Interviewer: What is the target, and where does the binder sit?

Designer: It is an archaeal ribbon-helix-helix protein of the CopG family. The binder, a nanobody, sits on a largely helical surface rich in charged side chains. All structures and outcomes here are computed, not measured.

Interviewer: The target sequence is: MSKKSVSLRLKEATLDYLTQKAEAENLSLSDVIRRLLAKAIDIDKEEKAIEMYREGKVSLGRASEIADVSIWEMEELLKERGISLQLSAESLKEGLKNIRETWKKK

The starting nanobody is: QVQLVESGGGLVQAGGSLRLSCAASGSIRSNSEMGWYRQAPGKQRELVAAINRYGPPIYADSVKGRFTISRDNAKNTVYLQMNSLKPGDTAVYYCNLSSVFGGRQYSYWGQGTQVTVSS

A model of the two together, with the target as the first chain:
């Protein structure tokens, strides 16, 4: 497995912040940056999944894949944002069929 | 809530090895970063090694090449293999679990395990 290098320009204030953080934590500058990027990627995945779900573009299961979290965690994220779960018509129809069939056997 | 239990500390001669384990239980997030910090008497707590799902493990310069962090996600357990131990590695080693979820940071700490390296 190979690693790739990337170069970027940073404003002086941004670099100063990162350098001070690296010194405080006794880490290399690159390690601090990589650690921060890991957190930012998780946030970005969550925000993308929430937006796509809210727009009706993806199912709950697909949203959880995009966010790279469990179904339960995805439900929690949506609940925190006040977003109602979208149920498929097929899932609702199957559930109603099963209830009616159970009742008829009584 | 997350609970962390460290084990594997002890007394070892310089040049020896120890393997620390940290088992996490409770509501463990899939995106959790796990790691080891240490604190020697009279010093500030410092990061030793950390592992998350995105990149290679992170190590303090003082332990690179000697320590290896690994993670068993099925057991929610992180390990620290410490080789070529030096008296300067003497400290209480703490396990940490942290994550970002819903835009918030969460962090949990173990009680610590003593590692003592004699000359």
């Amino acid at each position: 497995m190979s690693k790739k290098s990337v170069s970027l320009r940073l404003k002086e204030a941004t670099l100063d912040y990162l350098t001070q953080k690296a010194e405080a934590e006794n880490l290399s500058l690159s390690d601090v940056i990589r650690r921060l990027l890991a957190k930012a990627i998780d946030i970005d995945k969550e925000e993308k999944a929430i937006e796509m779900y809210r727009e009706g573009k993806v199912s709950l299961g697909r949203a959880s894949e995009i966010a790279d979290v469990s179904i339960w965690e995805m439900e929690e994220l949506l609940k925190e944002r006040g977003i109602s779960l979208q149920l498929s018509a097929e899932s609702l129809k199957e559930g109603l069929k099963n209830i009616r069939e159970t009742w008829k056997k009584k | 809530q997350v609970q962390l239990v460290e084990s594997g500390g002890g007394l070892v001669q310089a040049g020896g090895s120890l393997r620390l384990s940290c088992a996490a239980s409770g509501s463990i997030r899939s995106n959790s970063e796990m790691g080891w910090y240490r604190q020697a008497p009279g010093k500030q707590r410092e990061l030793v090694a950390a592992i998350n799902r995105y990149g290679p493990p992170i190590y303090a310069d003082s332990v690179k090449g000697r320590f290896t962090i690994s993670r068993d996600n099925a057991k929610n357990t992180v390990y620290l293999q410490m080789n070529s131990l030096k008296p300067g590695d003497t400290a209480v080693y703490y396990c940490n679990l942290s994550s970002v979820f819903g835009g918030r940071q969460y962090s949990y700490w173990g009680q610590g395990t003593q590692v003592t390296v004699s000359s």

Numbering is sequential along each chain, with no antibody scheme. The first candidate has tyrosine in place of Ser30, histidine in place of Arg53 and isoleucine in place of Tyr54. What do the original residues touch?

Designer: In CDR1, Ser30 hydrogen-bonds to target Asp68 and Glu73. In CDR2, Arg53 pairs with target Asp42 and Asp68, while Tyr54 lies against Ala38 and Ile41 and hydrogen-bonds to Asp42 and Lys45.

Interviewer: Is this predicted to bind better?

Designer: No, worse. Tyr30 and His53 only graze the target, and Ile54 keeps just target Ala38. Losing so many polar bonds probably explains it.

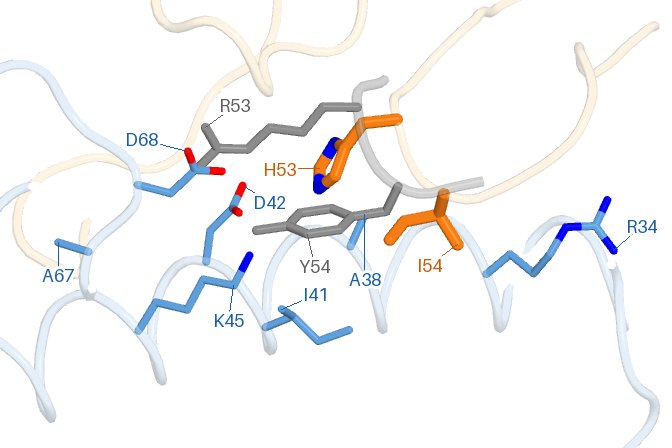
Isoleucine in place of Tyr54 and histidine in place of Arg53 near target Asp42 and Asp68, with old side chains gray, new ones orange and target residues blue. These views use one predicted model apiece and draw its polar contacts as dashes; some don't hold up in repeat predictions, and the text doesn't count them.

Interviewer: Take asparagine in place of Ser30, glutamine in place of Pro56 and tyrosine in place of Gly102. Pro56 touches target Lys3 and Arg34, and Gly102's backbone bonds to Glu46. Is harm likely?

Designer: Yes, severe harm is predicted. No reliable pose emerges, so contacts cannot explain why.

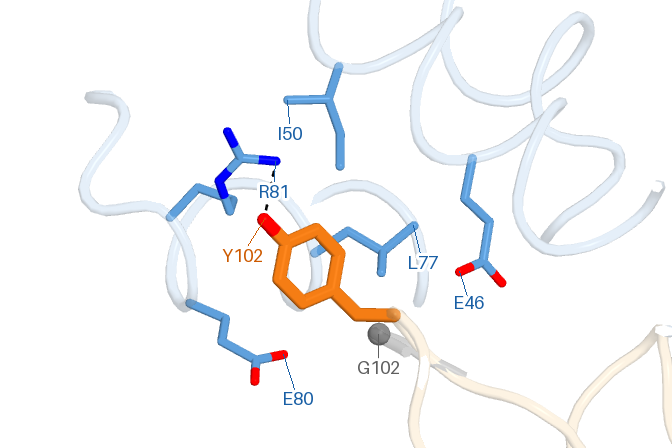
Tyrosine in place of Gly102, near target Glu46 and Glu80.

Interviewer: Consider glycine in place of Arg29, tryptophan in place of Tyr54 and isoleucine in place of Phe101. Arg29 pairs with target Glu76, and Phe101 rests on Glu73, Glu76 and Leu77. Does this beat the best design so far?

Designer: No, it is predicted to be far poorer, with its placement uncertain. Changing three contact residues together may remove too much support.

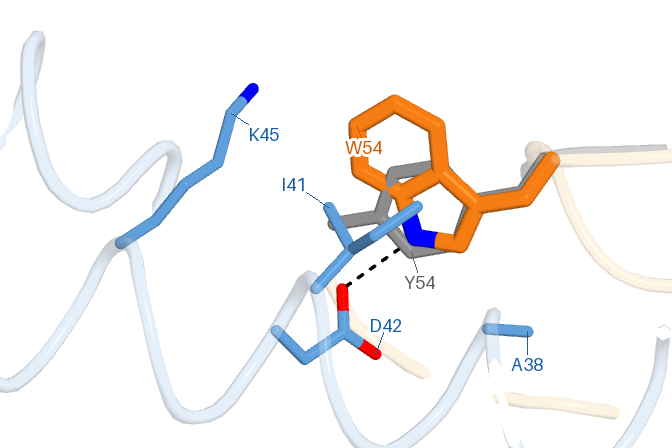
Tryptophan in place of Tyr54, near target Ile41 and Lys45.

Interviewer: Which way does binding move with only leucine in place of Phe101, in CDR3?

Designer: Downward, in the prediction. Leucine retains target Glu73 and Leu77 but loses Glu76, suggesting the broader ring covers this patch better.

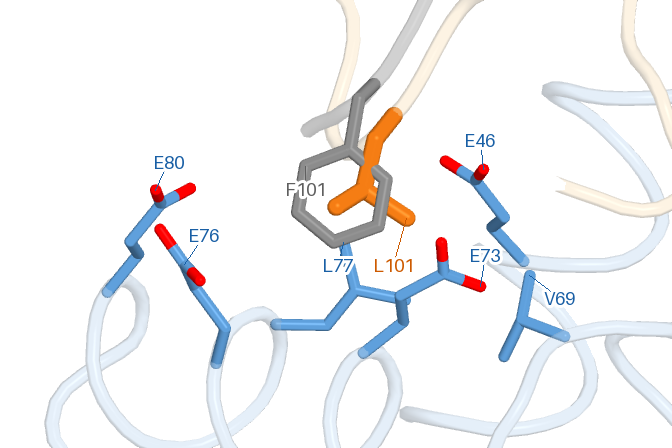
Leucine in place of Phe101, near target Glu73, Glu76 and Leu77.

Interviewer: At positions we have met, does it attach better with histidine in place of Arg29, arginine in place of Pro56 and histidine in place of Phe101?

Designer: No, far less well by prediction, and without a dependable pose. Arg56 might be repelled by target Lys3 and Arg34, but that is conjecture.

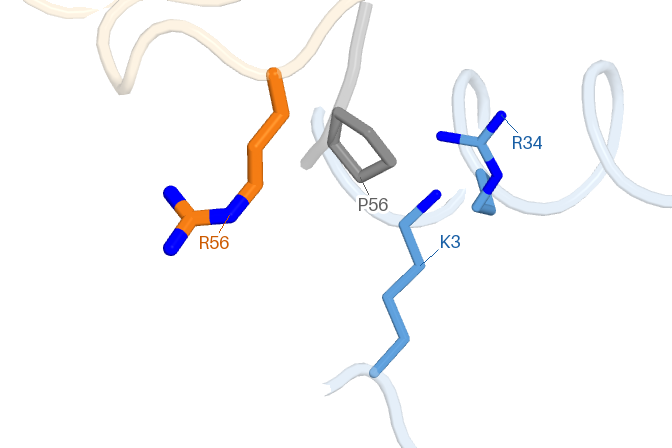
Arginine in place of Pro56, overlaid on the earlier pose near target Lys3 and Arg34.

Interviewer: Next come phenylalanine in place of Gly55, threonine in place of Ile58 and leucine in place of Ser98. Only Ile58 has steady contacts, with target Leu27, Asp31 and Arg35. Is this predicted to bind better?

Designer: Yes, and all three edits carry forward. Phe55 settles against target Arg34 and Leu37, Thr58 against Arg34, and Leu98 against Arg35. Arginine's long stem offers nonpolar surface, so added packing plausibly helps, though no edit earns individual credit.

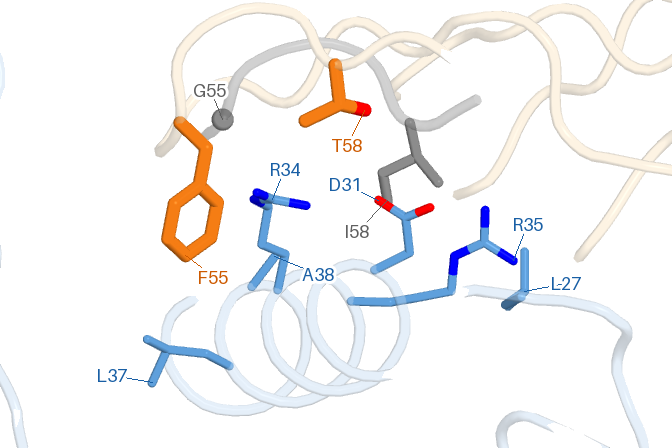
Threonine in place of Ile58 and phenylalanine in place of Gly55, near target Arg34 and Leu37.

Interviewer: Gly103's backbone now bonds to target Glu46. Is proline in place of Gly103 likely to hurt?

Designer: Yes, it is predicted to. The bond disappears, probably because proline has no backbone NH to donate and restricts the loop's shape.

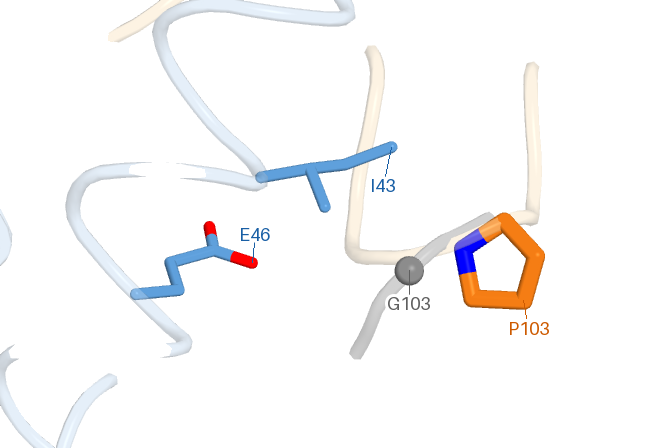
Proline in place of Gly103, near target Ile43 and Glu46.

Interviewer: Take glycine in place of Asn31, serine in place of Gly102 and glycine in place of Gln105. Asn31 brushes target Asp42 and Asp68, Gly102 bonds to Glu46, and Gln105 leans on Lys39. Does this surpass the best design so far?

Designer: Yes, it is the better predicted binder, and all three stay. Ser102 keeps the backbone bond and adds a hydrogen bond to target Glu80. The glycines touch little, but binder Ser32 now bonds to target Asp42 and binder Glu33 pairs with target Arg34. Trimming side chains may let the loops settle closer.

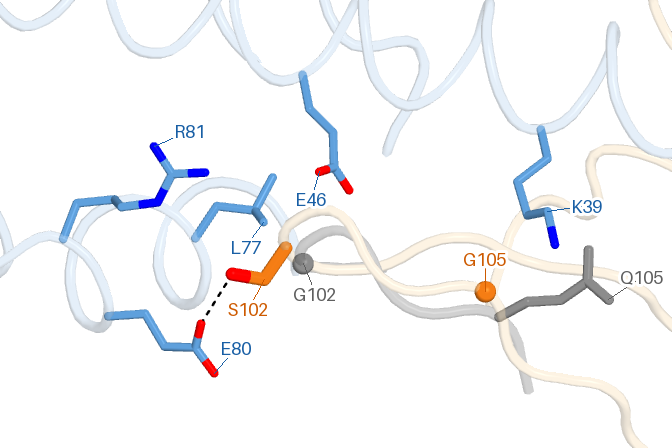
Serine in place of Gly102 and glycine in place of Gln105, near target Lys39, Glu46 and Glu80.

Interviewer: Where does binding go with valine in place of Tyr54, histidine in place of Ser102 and phenylalanine in place of Gly103? Tyr54 still holds its patch, and the other two grip target Glu46.

Designer: Sharply downward, by prediction, with no trustworthy pose. Losing the tyrosine or crowding the CDR3 turn could be responsible.

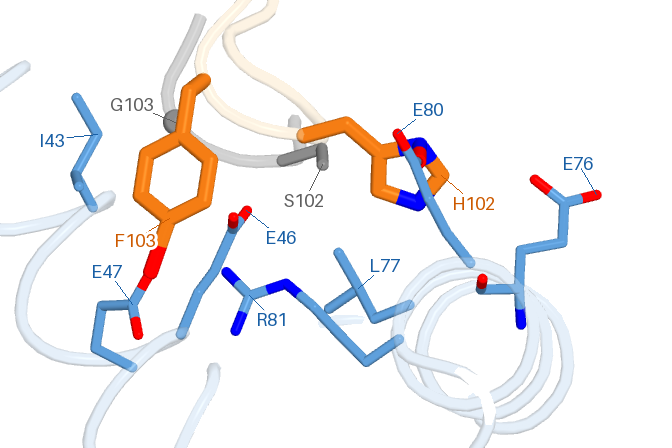
Histidine in place of Ser102 and phenylalanine in place of Gly103, near target Glu46 and Glu80.

Interviewer: Does it attach better with aspartate in place of Ser30, aspartate in place of Ala50 and isoleucine in place of Tyr54? Ser30 now skims target Asp68 and Glu73, and Ala50 skims Arg34.

Designer: No, predicted attachment is much weaker and the pose unresolved. Asp30 would face acids, and isoleucine cannot reproduce tyrosine's hydrogen bonds. Either might matter.

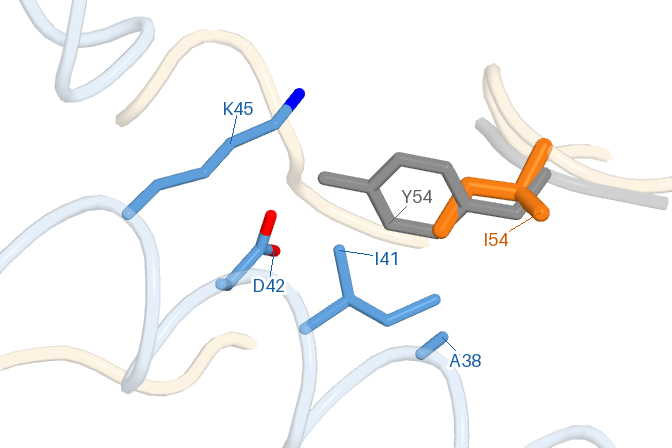
Isoleucine in place of Tyr54, overlaid on the earlier pose near target Asp42 and Lys45.

Interviewer: Consider alanine in place of Ser32, isoleucine in place of Thr58 and glycine in place of Ser102. Their hydroxyls bond to target Asp42, Arg34 and Glu80 respectively. Is this predicted to bind better?

Designer: No, far worse. All three hydroxyl bonds vanish, Ile58 touches target Asp31, and binder Glu33 loses target Arg34. New salt bridges from binder Arg29 suggest a shifted fit.

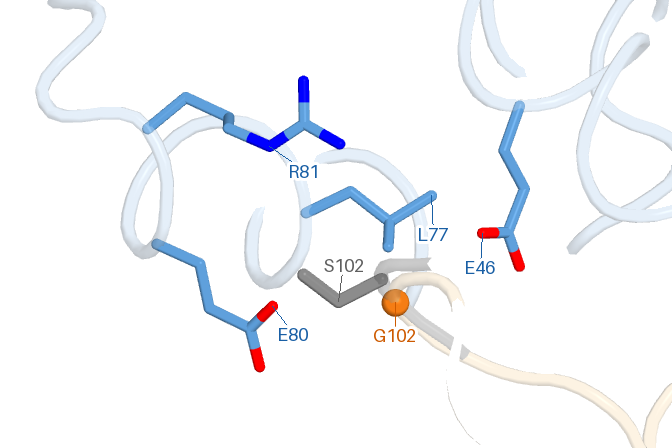
Glycine in place of Ser102, near target Glu46 and Glu80.

Interviewer: Is alanine in place of Ser32 likely to be harmful alone? The serine also touches target Ala38.

Designer: No, it is predicted to be neutral, and serine stays. Alanine keeps the Ala38 contact, so the hydroxyl seems dispensable. The previous drop probably involves the other edits or their combination.

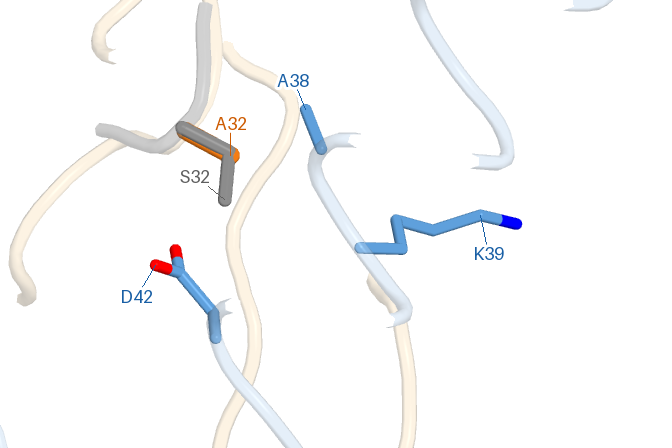
Alanine in place of Ser32, near target Ala38 and Asp42.

Interviewer: Take aspartate in place of Ser32, tyrosine in place of Phe55 and lysine in place of Ser102. Phe55 covers target Arg34 and Leu37, and the serines bond as before. Does this outdo the best design so far?

Designer: No, it is a far poorer predicted binder, lacking a credible pose. Repulsion between binder Asp32 and target Asp42 is one possibility.

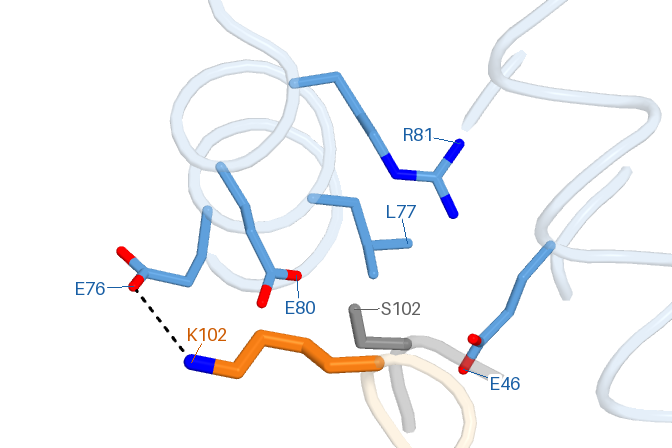
Lysine in place of Ser102, near target Glu46 and Glu80.

Interviewer: Which direction with arginine in place of Tyr54, glutamine in place of Thr58 and histidine in place of Arg104? Tyr54 and Thr58 keep their bonds, and Arg104 pairs with target Glu80.

Designer: Steeply downward, as modelled. Arg54 pairs with target Asp42 and Asp68 but lies near positive Lys45. Gln58 moves to target Asp31 and Arg35, and His104 loses contact. Repulsion and lost bonds may outweigh the new pairs.

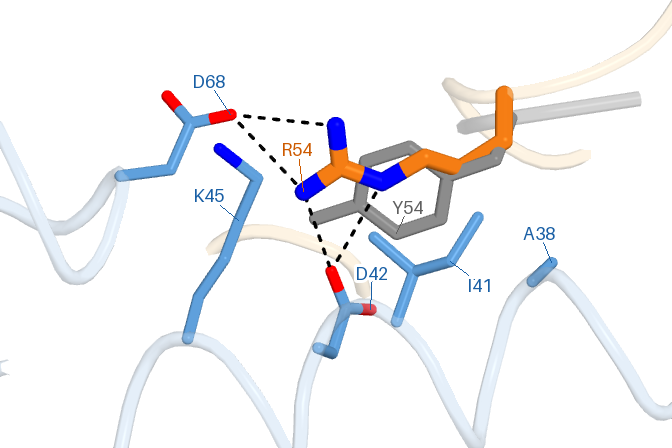
Arginine in place of Tyr54 near target Asp42, Lys45 and Asp68, with the old binder overlaid on the new pose.

Interviewer: Glu33 forms salt bridges with target Arg34 and Arg35. Does serine in place of Glu33 improve attachment?

Designer: No, predicted attachment weakens. Short, uncharged serine holds neither arginine, which suggests they favor an acidic partner.

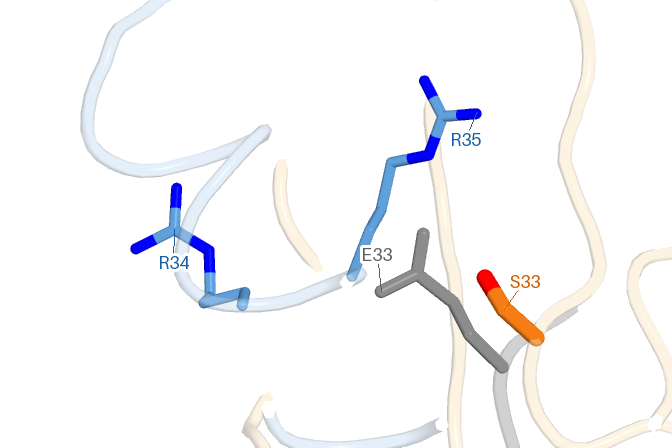
Serine in place of Glu33, near target Arg34 and Arg35.

Interviewer: Now glutamate in place of Arg53, histidine in place of Phe55 and arginine in place of Gly105. Arg53 and Phe55 keep their partners, while Gly105 grazes target Lys39. Is this predicted to bind better?

Designer: No, far worse, with no convincing pose. Glu53 would face target Asp42 and Asp68, and Arg105 would face Lys39, so repulsion is plausible.

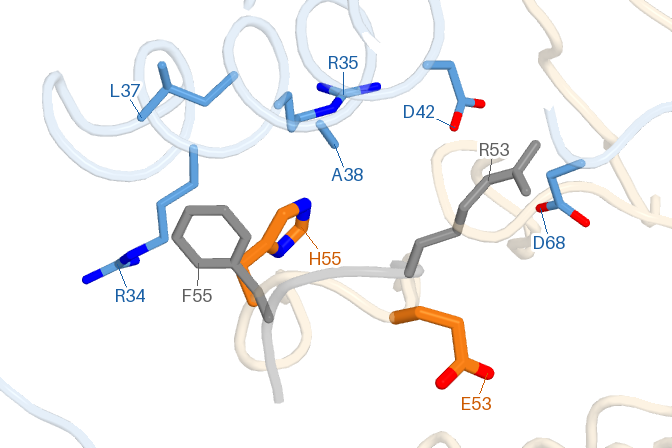
Histidine in place of Phe55 and glutamate in place of Arg53, near target Arg34, Asp42 and Asp68.

Interviewer: At that lightly touching position, is tryptophan in place of Gly105 likely to hurt?

Designer: Yes, the predicted loss is large. The ring reaches target Arg35 and Lys39, but binder Ser32 loses its contacts and binder Glu33 loses target Arg34. The bulk probably displaces those neighbors.

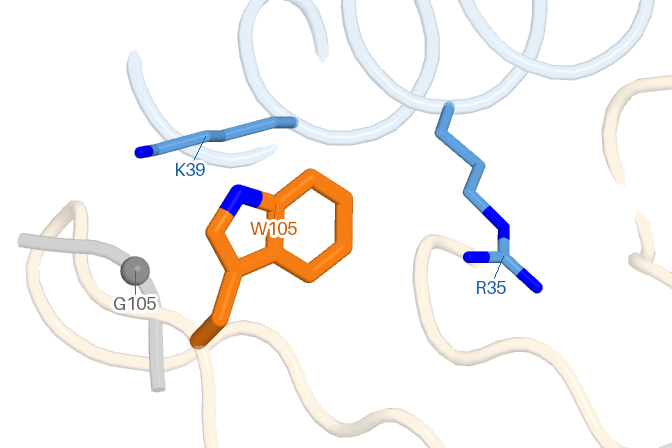
Tryptophan in place of Gly105, near target Arg35 and Lys39.

Interviewer: Consider aspartate in place of Ile28, lysine in place of Ser30 and phenylalanine in place of Thr58. The first two brush target Glu73, and Thr58 bonds to Arg34. Does this beat the best design so far?

Designer: No, it is predicted to be poorer. Asp28 makes no steady contact, Lys30 pairs with target Asp68, and Phe58 rests on Asp31 and Arg34. Losing threonine's hydrogen bond may contribute.

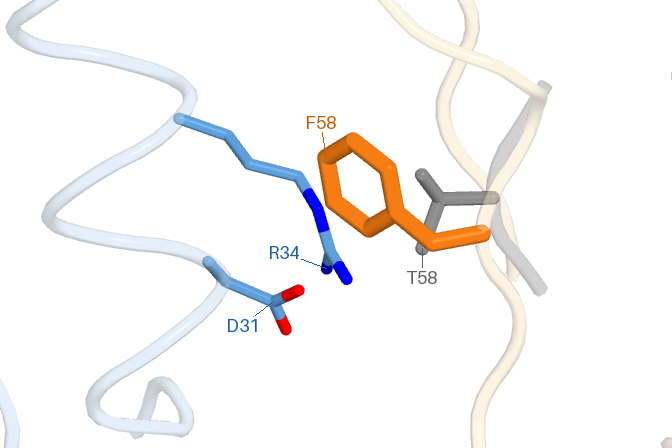
Phenylalanine in place of Thr58, near target Asp31 and Arg34.

Interviewer: Ser107, in CDR3, has no steady contact. Which way does binding move with aspartate in place of Ser107?

Designer: Upward in the prediction, so the edit stays. Asp107 forms a salt bridge with target Arg35, probably helping by giving that arginine another acidic partner.

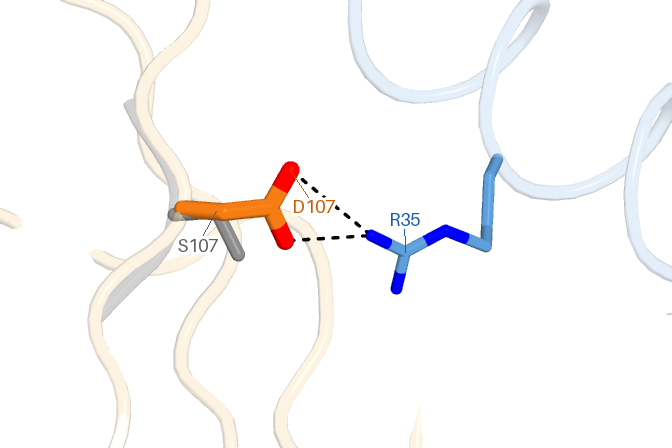
Aspartate in place of Ser107, near target Arg35.

Interviewer: Which design is best overall?

Designer: That last candidate, predicted to bind far better than the start through a confidently modelled interface. It carries Gly31, Phe55, Thr58, Leu98, Ser102, Gly105 and Asp107.

Its sequence is: QVQLVESGGGLVQAGGSLRLSCAASGSIRSGSEMGWYRQAPGKQRELVAAINRYFPPTYADSVKGRFTISRDNAKNTVYLQMNSLKPGDTAVYYCNLLSVFSGRGYDYWGQGTQVTVSS

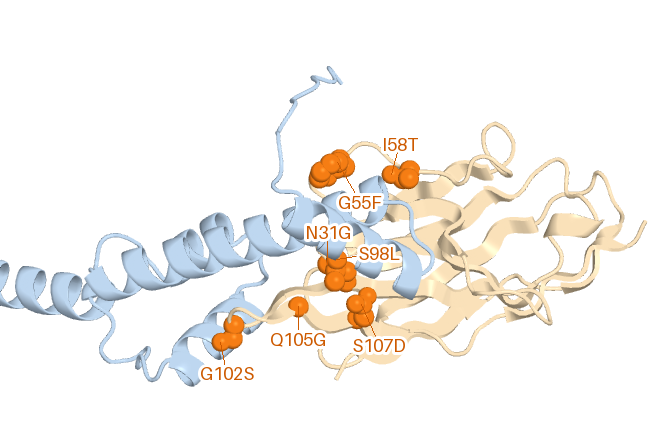
The final complex, target pale blue and binder pale orange, with side chains that differ from the start as orange spheres.

Interviewer: What does this target want from a binder?

Designer: The predictions favor acids at binder positions 33 and 107, facing the target's Arg34 and Arg35 patch. They favor phenylalanine at 101 over target Leu77, and a CDR3 turn whose backbone can bond to Glu46.

Edits made in groups give less certain lessons. They support keeping binder Arg53 against target Asp42 and Asp68, and Tyr54 between Ala38 and Lys45. They also support nonpolar packing from binder Phe55 and Leu98, with small hydroxyl side chains at 58 and 102. Position 32 accepts serine or alanine.

The predictions argue against proline at binder position 103, bulk at 105 and, more tentatively, any charge placed beside a like charge on the target.